Single changes to a nanobody modelled against a Symploca SPOR domain-containing protein

The target was a SPOR domain-containing protein from an unclassified Symploca, possibly a single domain of it.

Target sequence: MNELERQVYLQRLCPWCLIKPLPNMQRTVVGRFRTQNDAEGHMRALHSLMPTNNYIVVFDPAPNQGETSL

Starting nanobody (the binder), numbered sequentially along the chain: QVQLVESGGGSVQAGGSLRLSCAASGKISSIRIIGWFRQAPGKEREGVAALLVRADYPYYADSVKGRFTVSLDNAKNTVYLQMNSLKPEDTALYYCAAEETYKEYGGGEKDYDYWGQGTQVTVSA

Predicted structure:
Amino acid sequence: MNELERQVYLQRLCPWCLIKPLPNMQRTVVGRFRTQNDAEGHMRALHSLMPTNNYIVVFDPAPNQGETSL
Amino acid sequence: QVQLVESGGGSVQAGGSLRLSCAASGKISSIRIIGWFRQAPGKEREGVAALLVRADYPYYADSVKGRFTVSLDNAKNTVYLQMNSLKPEDTALYYCAAEETYKEYGGGEKDYDYWGQGTQVTVSA
Repeated sequence: MNELERQVYLQRLCPWCLIKPLPNMQRTVVGRFRTQNDAEGHMRALHSLMPTNNYIVVFDPAPNQGETSL
Repeated sequence: QVQLVESGGGSVQAGGSLRLSCAASGKISSIRIIGWFRQAPGKEREGVAALLVRADYPYYADSVKGRFTVSLDNAKNTVYLQMNSLKPEDTALYYCAAEETYKEYGGGEKDYDYWGQGTQVTVSA
């Protein structure tokens, strides 16, 4: 499985995305998780260290590419 | 209902290492996060590291990344904080704390339900 196919596969399996917003309308993906509960647990762990940081959890499923994936 | 006992504190020269332990007992199956906090004289208590217990996944404050490592020994119900390359600014009273299952609001130390008594770490120049 090449790197692009692996990324698409992981996005389909782990649609819950933990985001750290950055200046200038940018953002960094901190991680992806299979369940909302896992994503929120990771968010709370980060907030316990950096309580003023603005982390968010969003549902961001990848588009289905099964017909063209190889 | 959950008891936390820290150990491993002491005095060390800069560049040295210490390993802190946080032994948990009682009804520990509901614990989701174990956190390490520290409070230096004249400063507010700050988070150092947090471990998602079930995932065995650690996060670190920027000031300690690459120097401190959290690990879990499930058989002993003990979380360790390995502190390497210690600096005088790491001098503080170190606490472990535990967060029970899911809370609707969060942020910082107020999310933690159980606290240890603390163990002193002193790093001399």

All structures and outcomes below were computed rather than measured, and real binding may differ from these predictions.

The first variant carried Gly107Glu in the binder's CDR3 and ranked about level with the starting design. The glycine had only grazed the target's His47 and Pro51, and the glutamate found no lasting partner. Elsewhere, binder Arg32 came to rest against target Gly41, while binder Tyr102 left target Arg44. The added charge brought no evident benefit, and the starting design was kept.

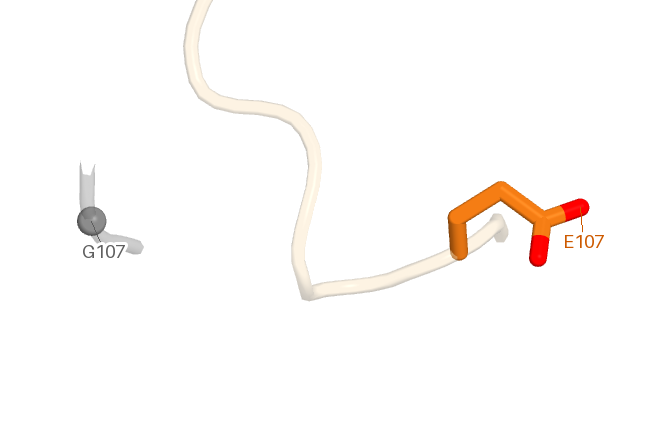
Gly107Glu, with the old binder laid onto the new pose and no target residue near enough to draw; close-ups show old side chains in gray, new ones in orange and target residues in blue. In every panel, a dashed line is a polar contact in that particular model; the text counts only contacts that most of the models share.

Leu52Pro, in CDR2, ranked lower than the starting design. The leucine had lain against Gly41 and His42 on the target's helix, whereas the proline variant could not be placed reliably on the target. Proline has less reach and restricts the backbone, so it may have both removed a nonpolar contact and distorted the loop. The change was dropped.

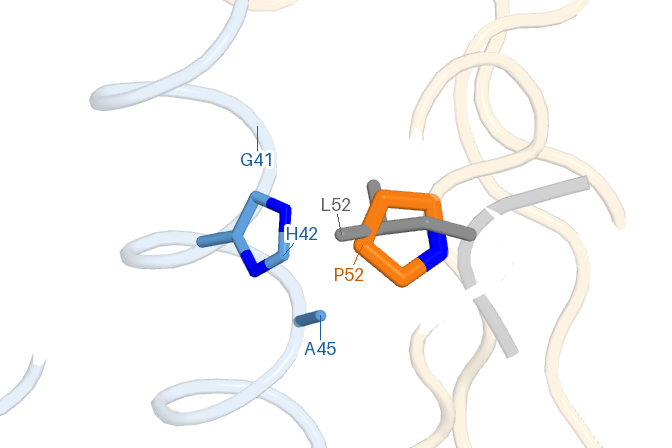
Leu52Pro, shown with target residues Gly41, His42 and Ala45.

Also in CDR2, Tyr59Val was predicted to destabilize the complex severely and was discarded. The tyrosine had formed a hydrogen bond with target His42 and packed against His42, Ala45 and Leu46. With valine, no dependable binding arrangement emerged. A short, branched side chain offers neither the broad ring nor the hydroxyl, and the loss of both plausibly accounted for the size of the effect.

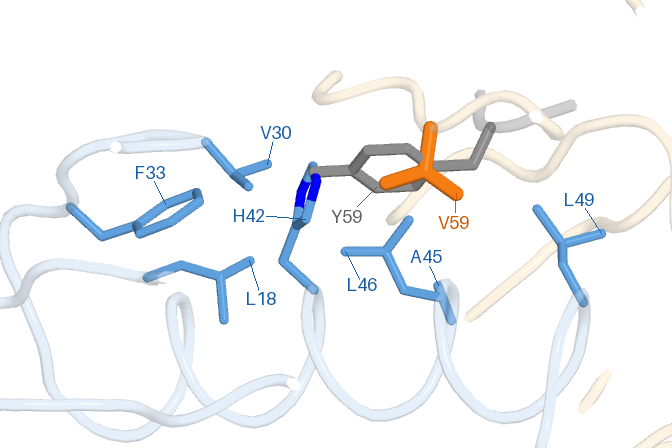
Tyr59Val, shown with target residues including His42, Ala45, Leu46 and Leu49.

The CDR2 change Ala50Thr left the ranking essentially unchanged. Alanine had sat against the target's Ala45 and Leu49. Threonine kept the Leu49 contact and replaced the packing on Ala45 with a hydrogen bond to its backbone. The site evidently had room for a slightly larger, polar residue, but the exchange appeared to be an even one, and alanine stayed.

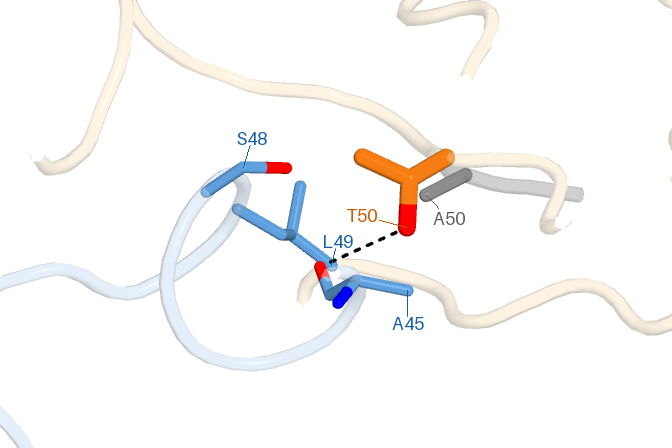
Ala50Thr, shown with target residues Ala45, Ser48 and Leu49.

With Glu104Ser in CDR3, the nanobody was predicted to bind more tightly. The glutamate had made no persistent contact, and the serine just brushed target Glu40. Binder Arg32 also settled against target Gly41, and binder Tyr102 moved off target Arg44, but the same shifts had accompanied Gly107Glu without benefit. A likelier explanation was that a small, neutral side chain sat more comfortably near the acidic Glu40 than another carboxylate. This variant became the best design so far.

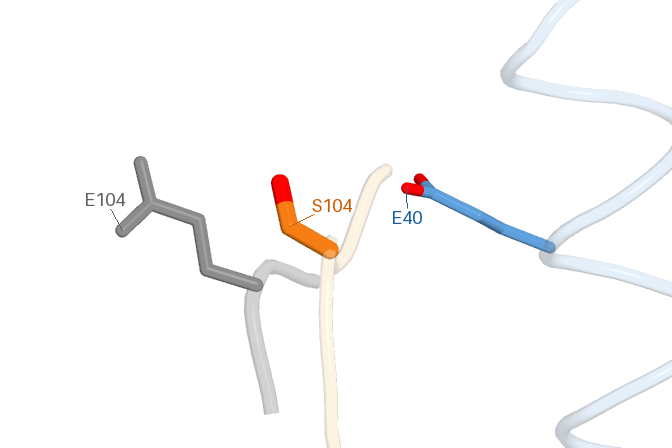
Glu104Ser, shown with target Glu40 and with the old binder laid onto the new pose.

Glu100Thr, added in CDR3 of that design, ranked higher and was carried forward. Neither residue at position 100 touched the target consistently, so any effect was probably indirect. Binder Tyr102 gained a hydrogen bond to target Glu40, and the backbone of binder Gly106 gained one to target His47. Binder Arg32 left target Gly41 and no longer lay close to the similarly charged target Arg44. Threonine may have let the loop settle in a way that favored these bonds and eased that repulsion.

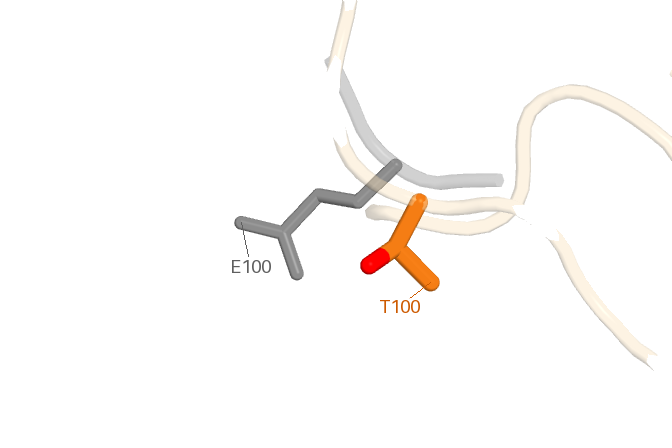
Glu100Thr, with no target residue near enough to draw.

Val53Thr, in CDR2, made no appreciable difference to the ranking. The two side chains are similar in shape, and neither held a contact with the target, so the new hydroxyl had no partner across the interface. The best design so far remained the one carrying Ser104 and Thr100.

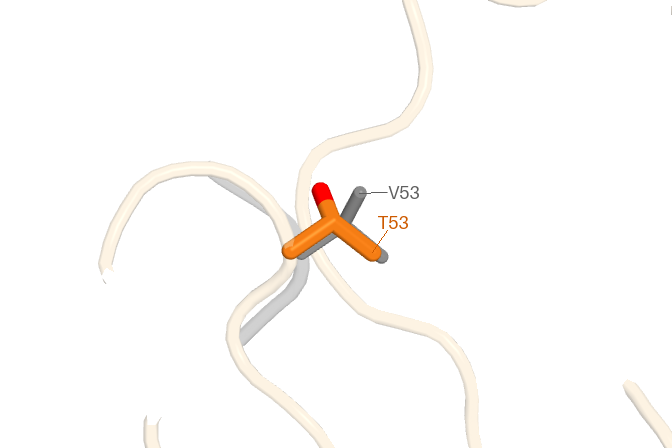
Val53Thr, with no target residue close enough to appear.

The CDR3 change Ser104Ile was predicted to weaken binding and was not kept. Serine had lightly touched the target's Glu40 and Met43, while isoleucine only skimmed Glu40. The clearer losses were around target Arg44, which no longer packed against binder Ile33 or Lys103 and lost its hydrogen bond to the backbone of binder Tyr105. Together with the earlier glutamate, this suggested that position 104 suited a small polar residue better than a larger one, whether charged or hydrophobic.

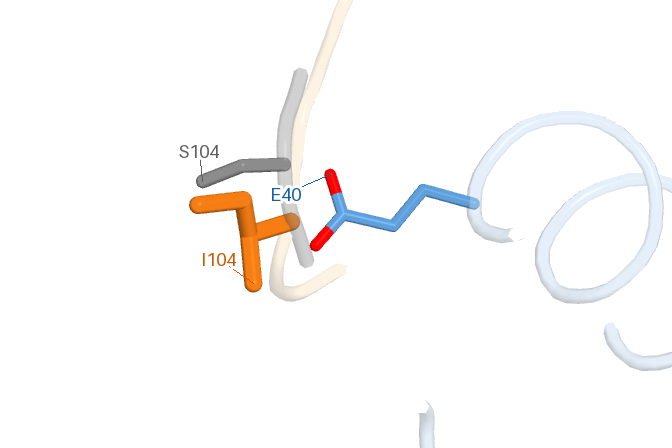
Ser104Ile, shown with target Glu40.

Gly106Glu, further along CDR3, ranked below the best design so far. The glycine backbone had been hydrogen bonded to target His47, which the glutamate merely grazed. The loop rearranged: binder Gly108 made a backbone hydrogen bond with His47, and binder Tyr105 packed against target Met43 and Arg44. However, Tyr105 lost its backbone bond to Arg44, binder Lys103 left Arg44, and binder Tyr102 left target Asn37. Glycine permits backbone angles that other residues disfavor, which may have mattered here, and it was retained.

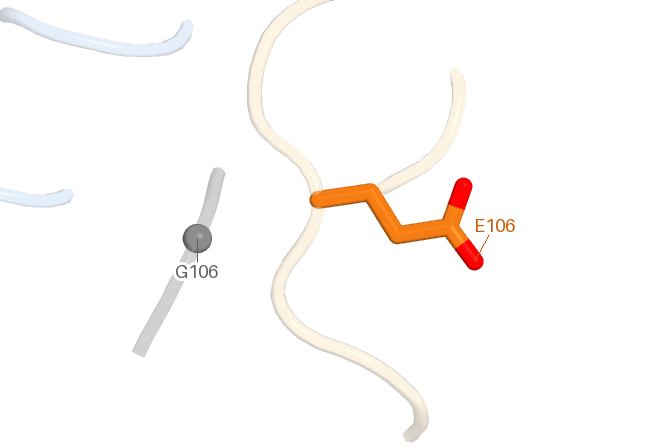
Gly106Glu, with the old binder laid onto the new pose and no target residue near enough to draw.

A variant with Tyr102Asn in CDR3 was predicted to destabilize the complex. The tyrosine had rested on target Asn37 and formed a hydrogen bond with target Glu40, whereas the shorter asparagine held neither. Target Arg44 also lost its contacts with binder Lys103 and Tyr105 and its salt bridge with binder Asp111, and binder Arg32 again came close to its positive charge. The ring thus seemed to reach the helix and support the surrounding loop as well, and Tyr102 stayed.

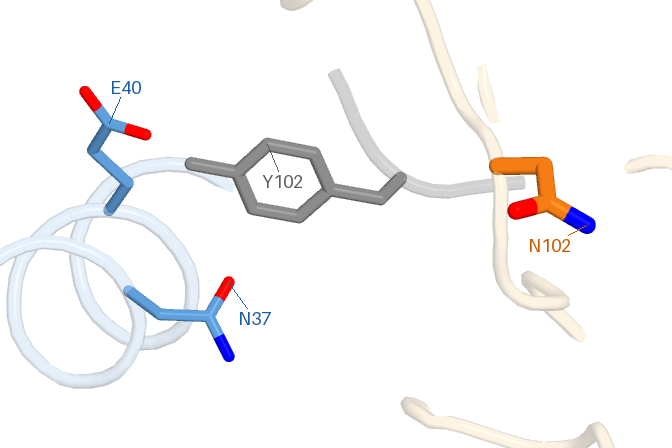
Tyr102Asn, shown with target residues Asn37 and Glu40.

Tyr59Lys, in CDR2, ranked lower and was set aside. In place of the tyrosine's contacts with target His42, Ala45 and Leu46, the lysine packed against target Pro21 and Met25 and formed a hydrogen bond with the backbone of target Gln26. The nanobody had docked differently, so these were not additions to the existing interface. Neither valine nor the long, charged lysine had preserved the original arrangement, which pointed to Tyr59 as an anchor.

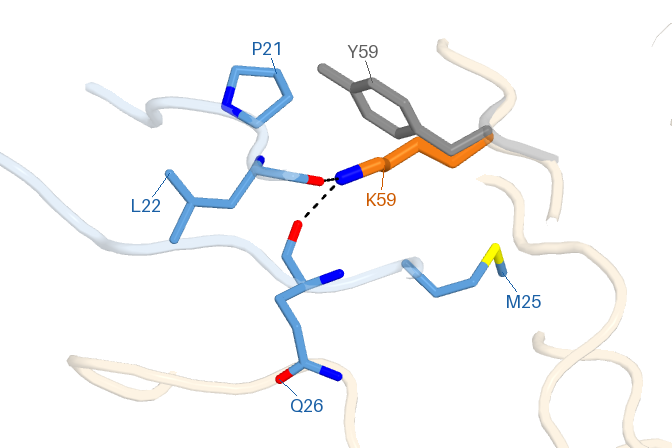
Tyr59Lys, shown with target residues Pro21, Leu22, Met25 and Gln26 and with the old binder laid onto the new pose.

For Tyr112Phe in CDR3, predicted binding was much weaker, and the tyrosine was kept. Both rings packed against target Ser48, but only tyrosine could form a hydrogen bond with it. The nanobody shifted, with binder Ala50 and Leu52 coming off target Ala45 and binder Tyr102 coming off target Asn37. Because the change removed nothing but the hydroxyl, it suggested that this bond helped hold the whole binder in register along the helix.

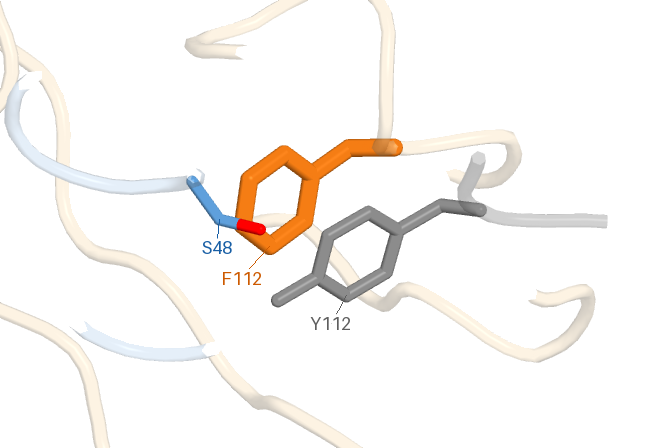
Tyr112Phe, shown with target Ser48.

The CDR2 change Tyr57Lys ranked lower than the best design so far and was dropped. Both residues packed against target His42, so the contacts alone did not explain the result. A flat aromatic ring may simply have been a better partner for histidine than a flexible, positively charged chain.

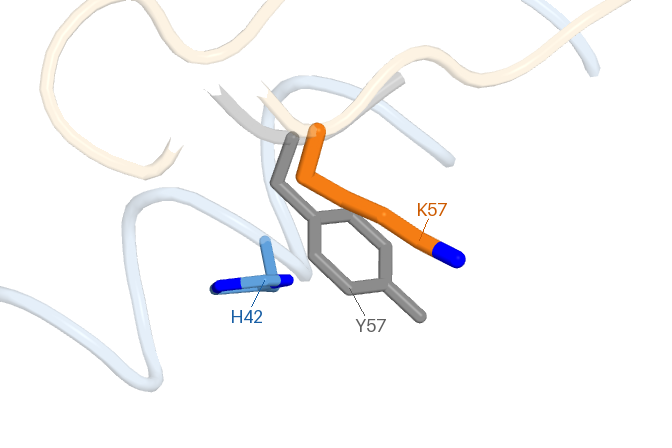
Tyr57Lys, shown with target His42.

Ala50Thr was then tried in the design carrying Ser104 and Thr100, where it ranked about the same as its parent. This time the threonine preserved both of alanine's contacts, with target Ala45 and Leu49, and again formed a hydrogen bond with the Ala45 backbone. A helical backbone is largely satisfied by its own hydrogen bonds, which may be why one more added little. Alanine was retained.

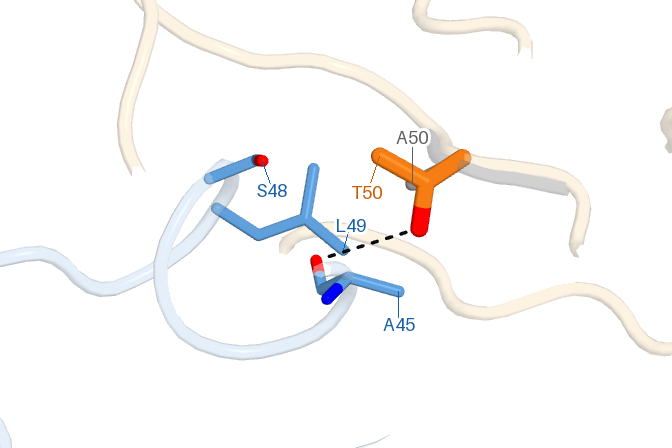
Ala50Thr in the updated design, shown with target residues Ala45, Ser48 and Leu49.

In CDR1, Ile33Glu ranked neither clearly higher nor clearly lower. The isoleucine had packed against the target's Arg44 and Ala45. Instead of pairing with Arg44, the glutamate formed a salt bridge with target Arg27 in a different binding orientation. The similar rank therefore did not show that the original site accepted a charge, and the change was not adopted.

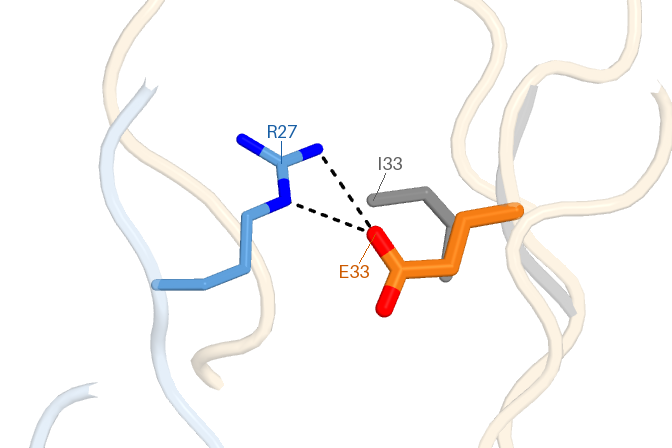
Ile33Glu, shown with target Arg27 and with the old binder laid onto the new pose.

Arg32Lys, also in CDR1, was predicted to stabilize the complex and gave a new best design so far. The arginine had only brushed target Asn37, and the lysine had no regular contact. Binder Tyr102 now packed against target Gly41 and Arg44, and the backbone of binder Ser104 formed a hydrogen bond with Arg44. In exchange, binder Ile33 and Leu52 lost contact with target Ala45, and binder Ala50 with target Leu49. Since the positive charge was conserved, the gain may have come from a slimmer side chain leaving CDR3 more room against the helix.

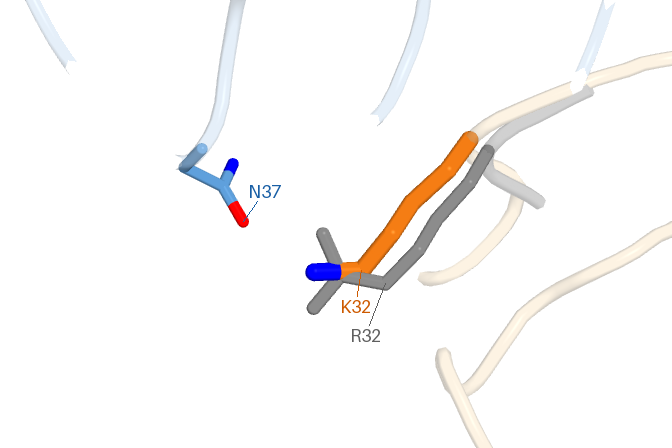
Arg32Lys, shown with target Asn37.

Glu99Ala, in CDR3, ranked lower and was not carried forward. The glutamate had formed a salt bridge with target Arg44. Alanine could not, and the nanobody took up another orientation in which this residue only grazed target Arg27. Unlike the glutamates once at positions 100 and 104, Glu99 had an oppositely charged partner, and that pairing probably helped to locate the binder.

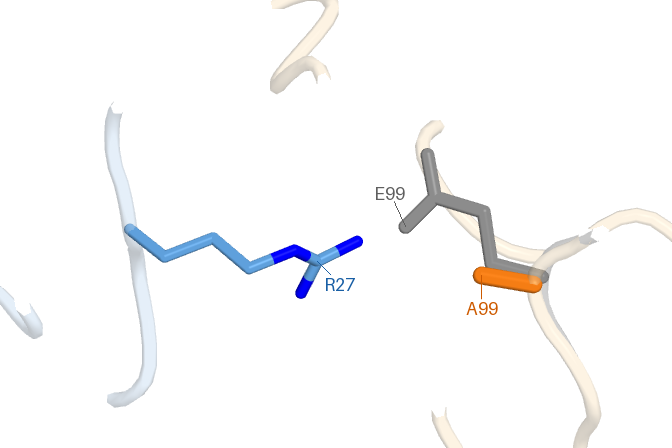
Glu99Ala, shown with target Arg27 and with the old binder laid onto the new pose.

The best design overall combined Glu104Ser, Glu100Thr and Arg32Lys. It ranked far higher than the starting nanobody, and its interface was predicted with moderate confidence.

Final sequence: QVQLVESGGGSVQAGGSLRLSCAASGKISSIKIIGWFRQAPGKEREGVAALLVRADYPYYADSVKGRFTVSLDNAKNTVYLQMNSLKPEDTALYYCAAETTYKSYGGGEKDYDYWGQGTQVTVSA

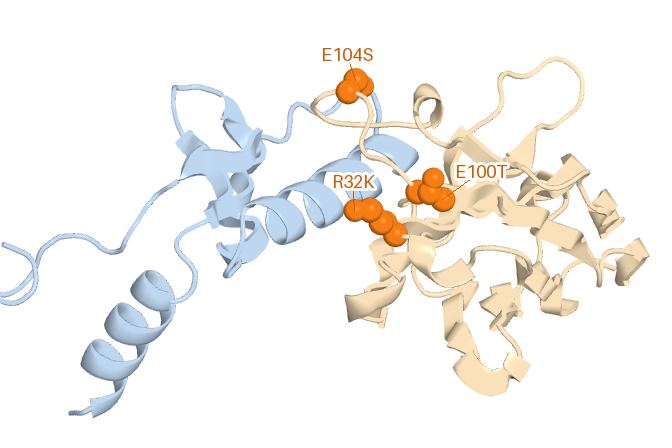
The whole final complex, with the target in pale blue, the binder in pale orange and the side chains that differ from the start as orange spheres.

Taken together, the predictions favored a binder lying along the target's helical surface from Glu40 to Ser48. In CDR2, they favored Tyr59 to bond with target His42 and cover Ala45 and Leu46, the aromatic Tyr57 against His42, and the nonpolar Leu52 over Gly41 and His42. Position 50 accepted either alanine or threonine. In CDR3, they favored a tyrosine with its hydroxyl at 112 for target Ser48, a tyrosine at 102 against Glu40, Gly41 and Arg44, and a glycine at 106 for a backbone bond to His47. Target Arg44 was a focal point, forming salt bridges with binder Glu99 and Asp111, bonding to the Ser104 backbone and packing against Ile33. Binder Tyr105 extended the interface to target Met43 and the Val57 backbone, although neither it nor Asp111 was varied.

The gains came from positions with little direct contact, where the predictions preferred serine at 104, threonine at 100 and lysine at 32. They disfavored glutamate at 100, 104 or 106, isoleucine at 104, proline at 52, and every tested replacement of the interface tyrosines or of Glu99.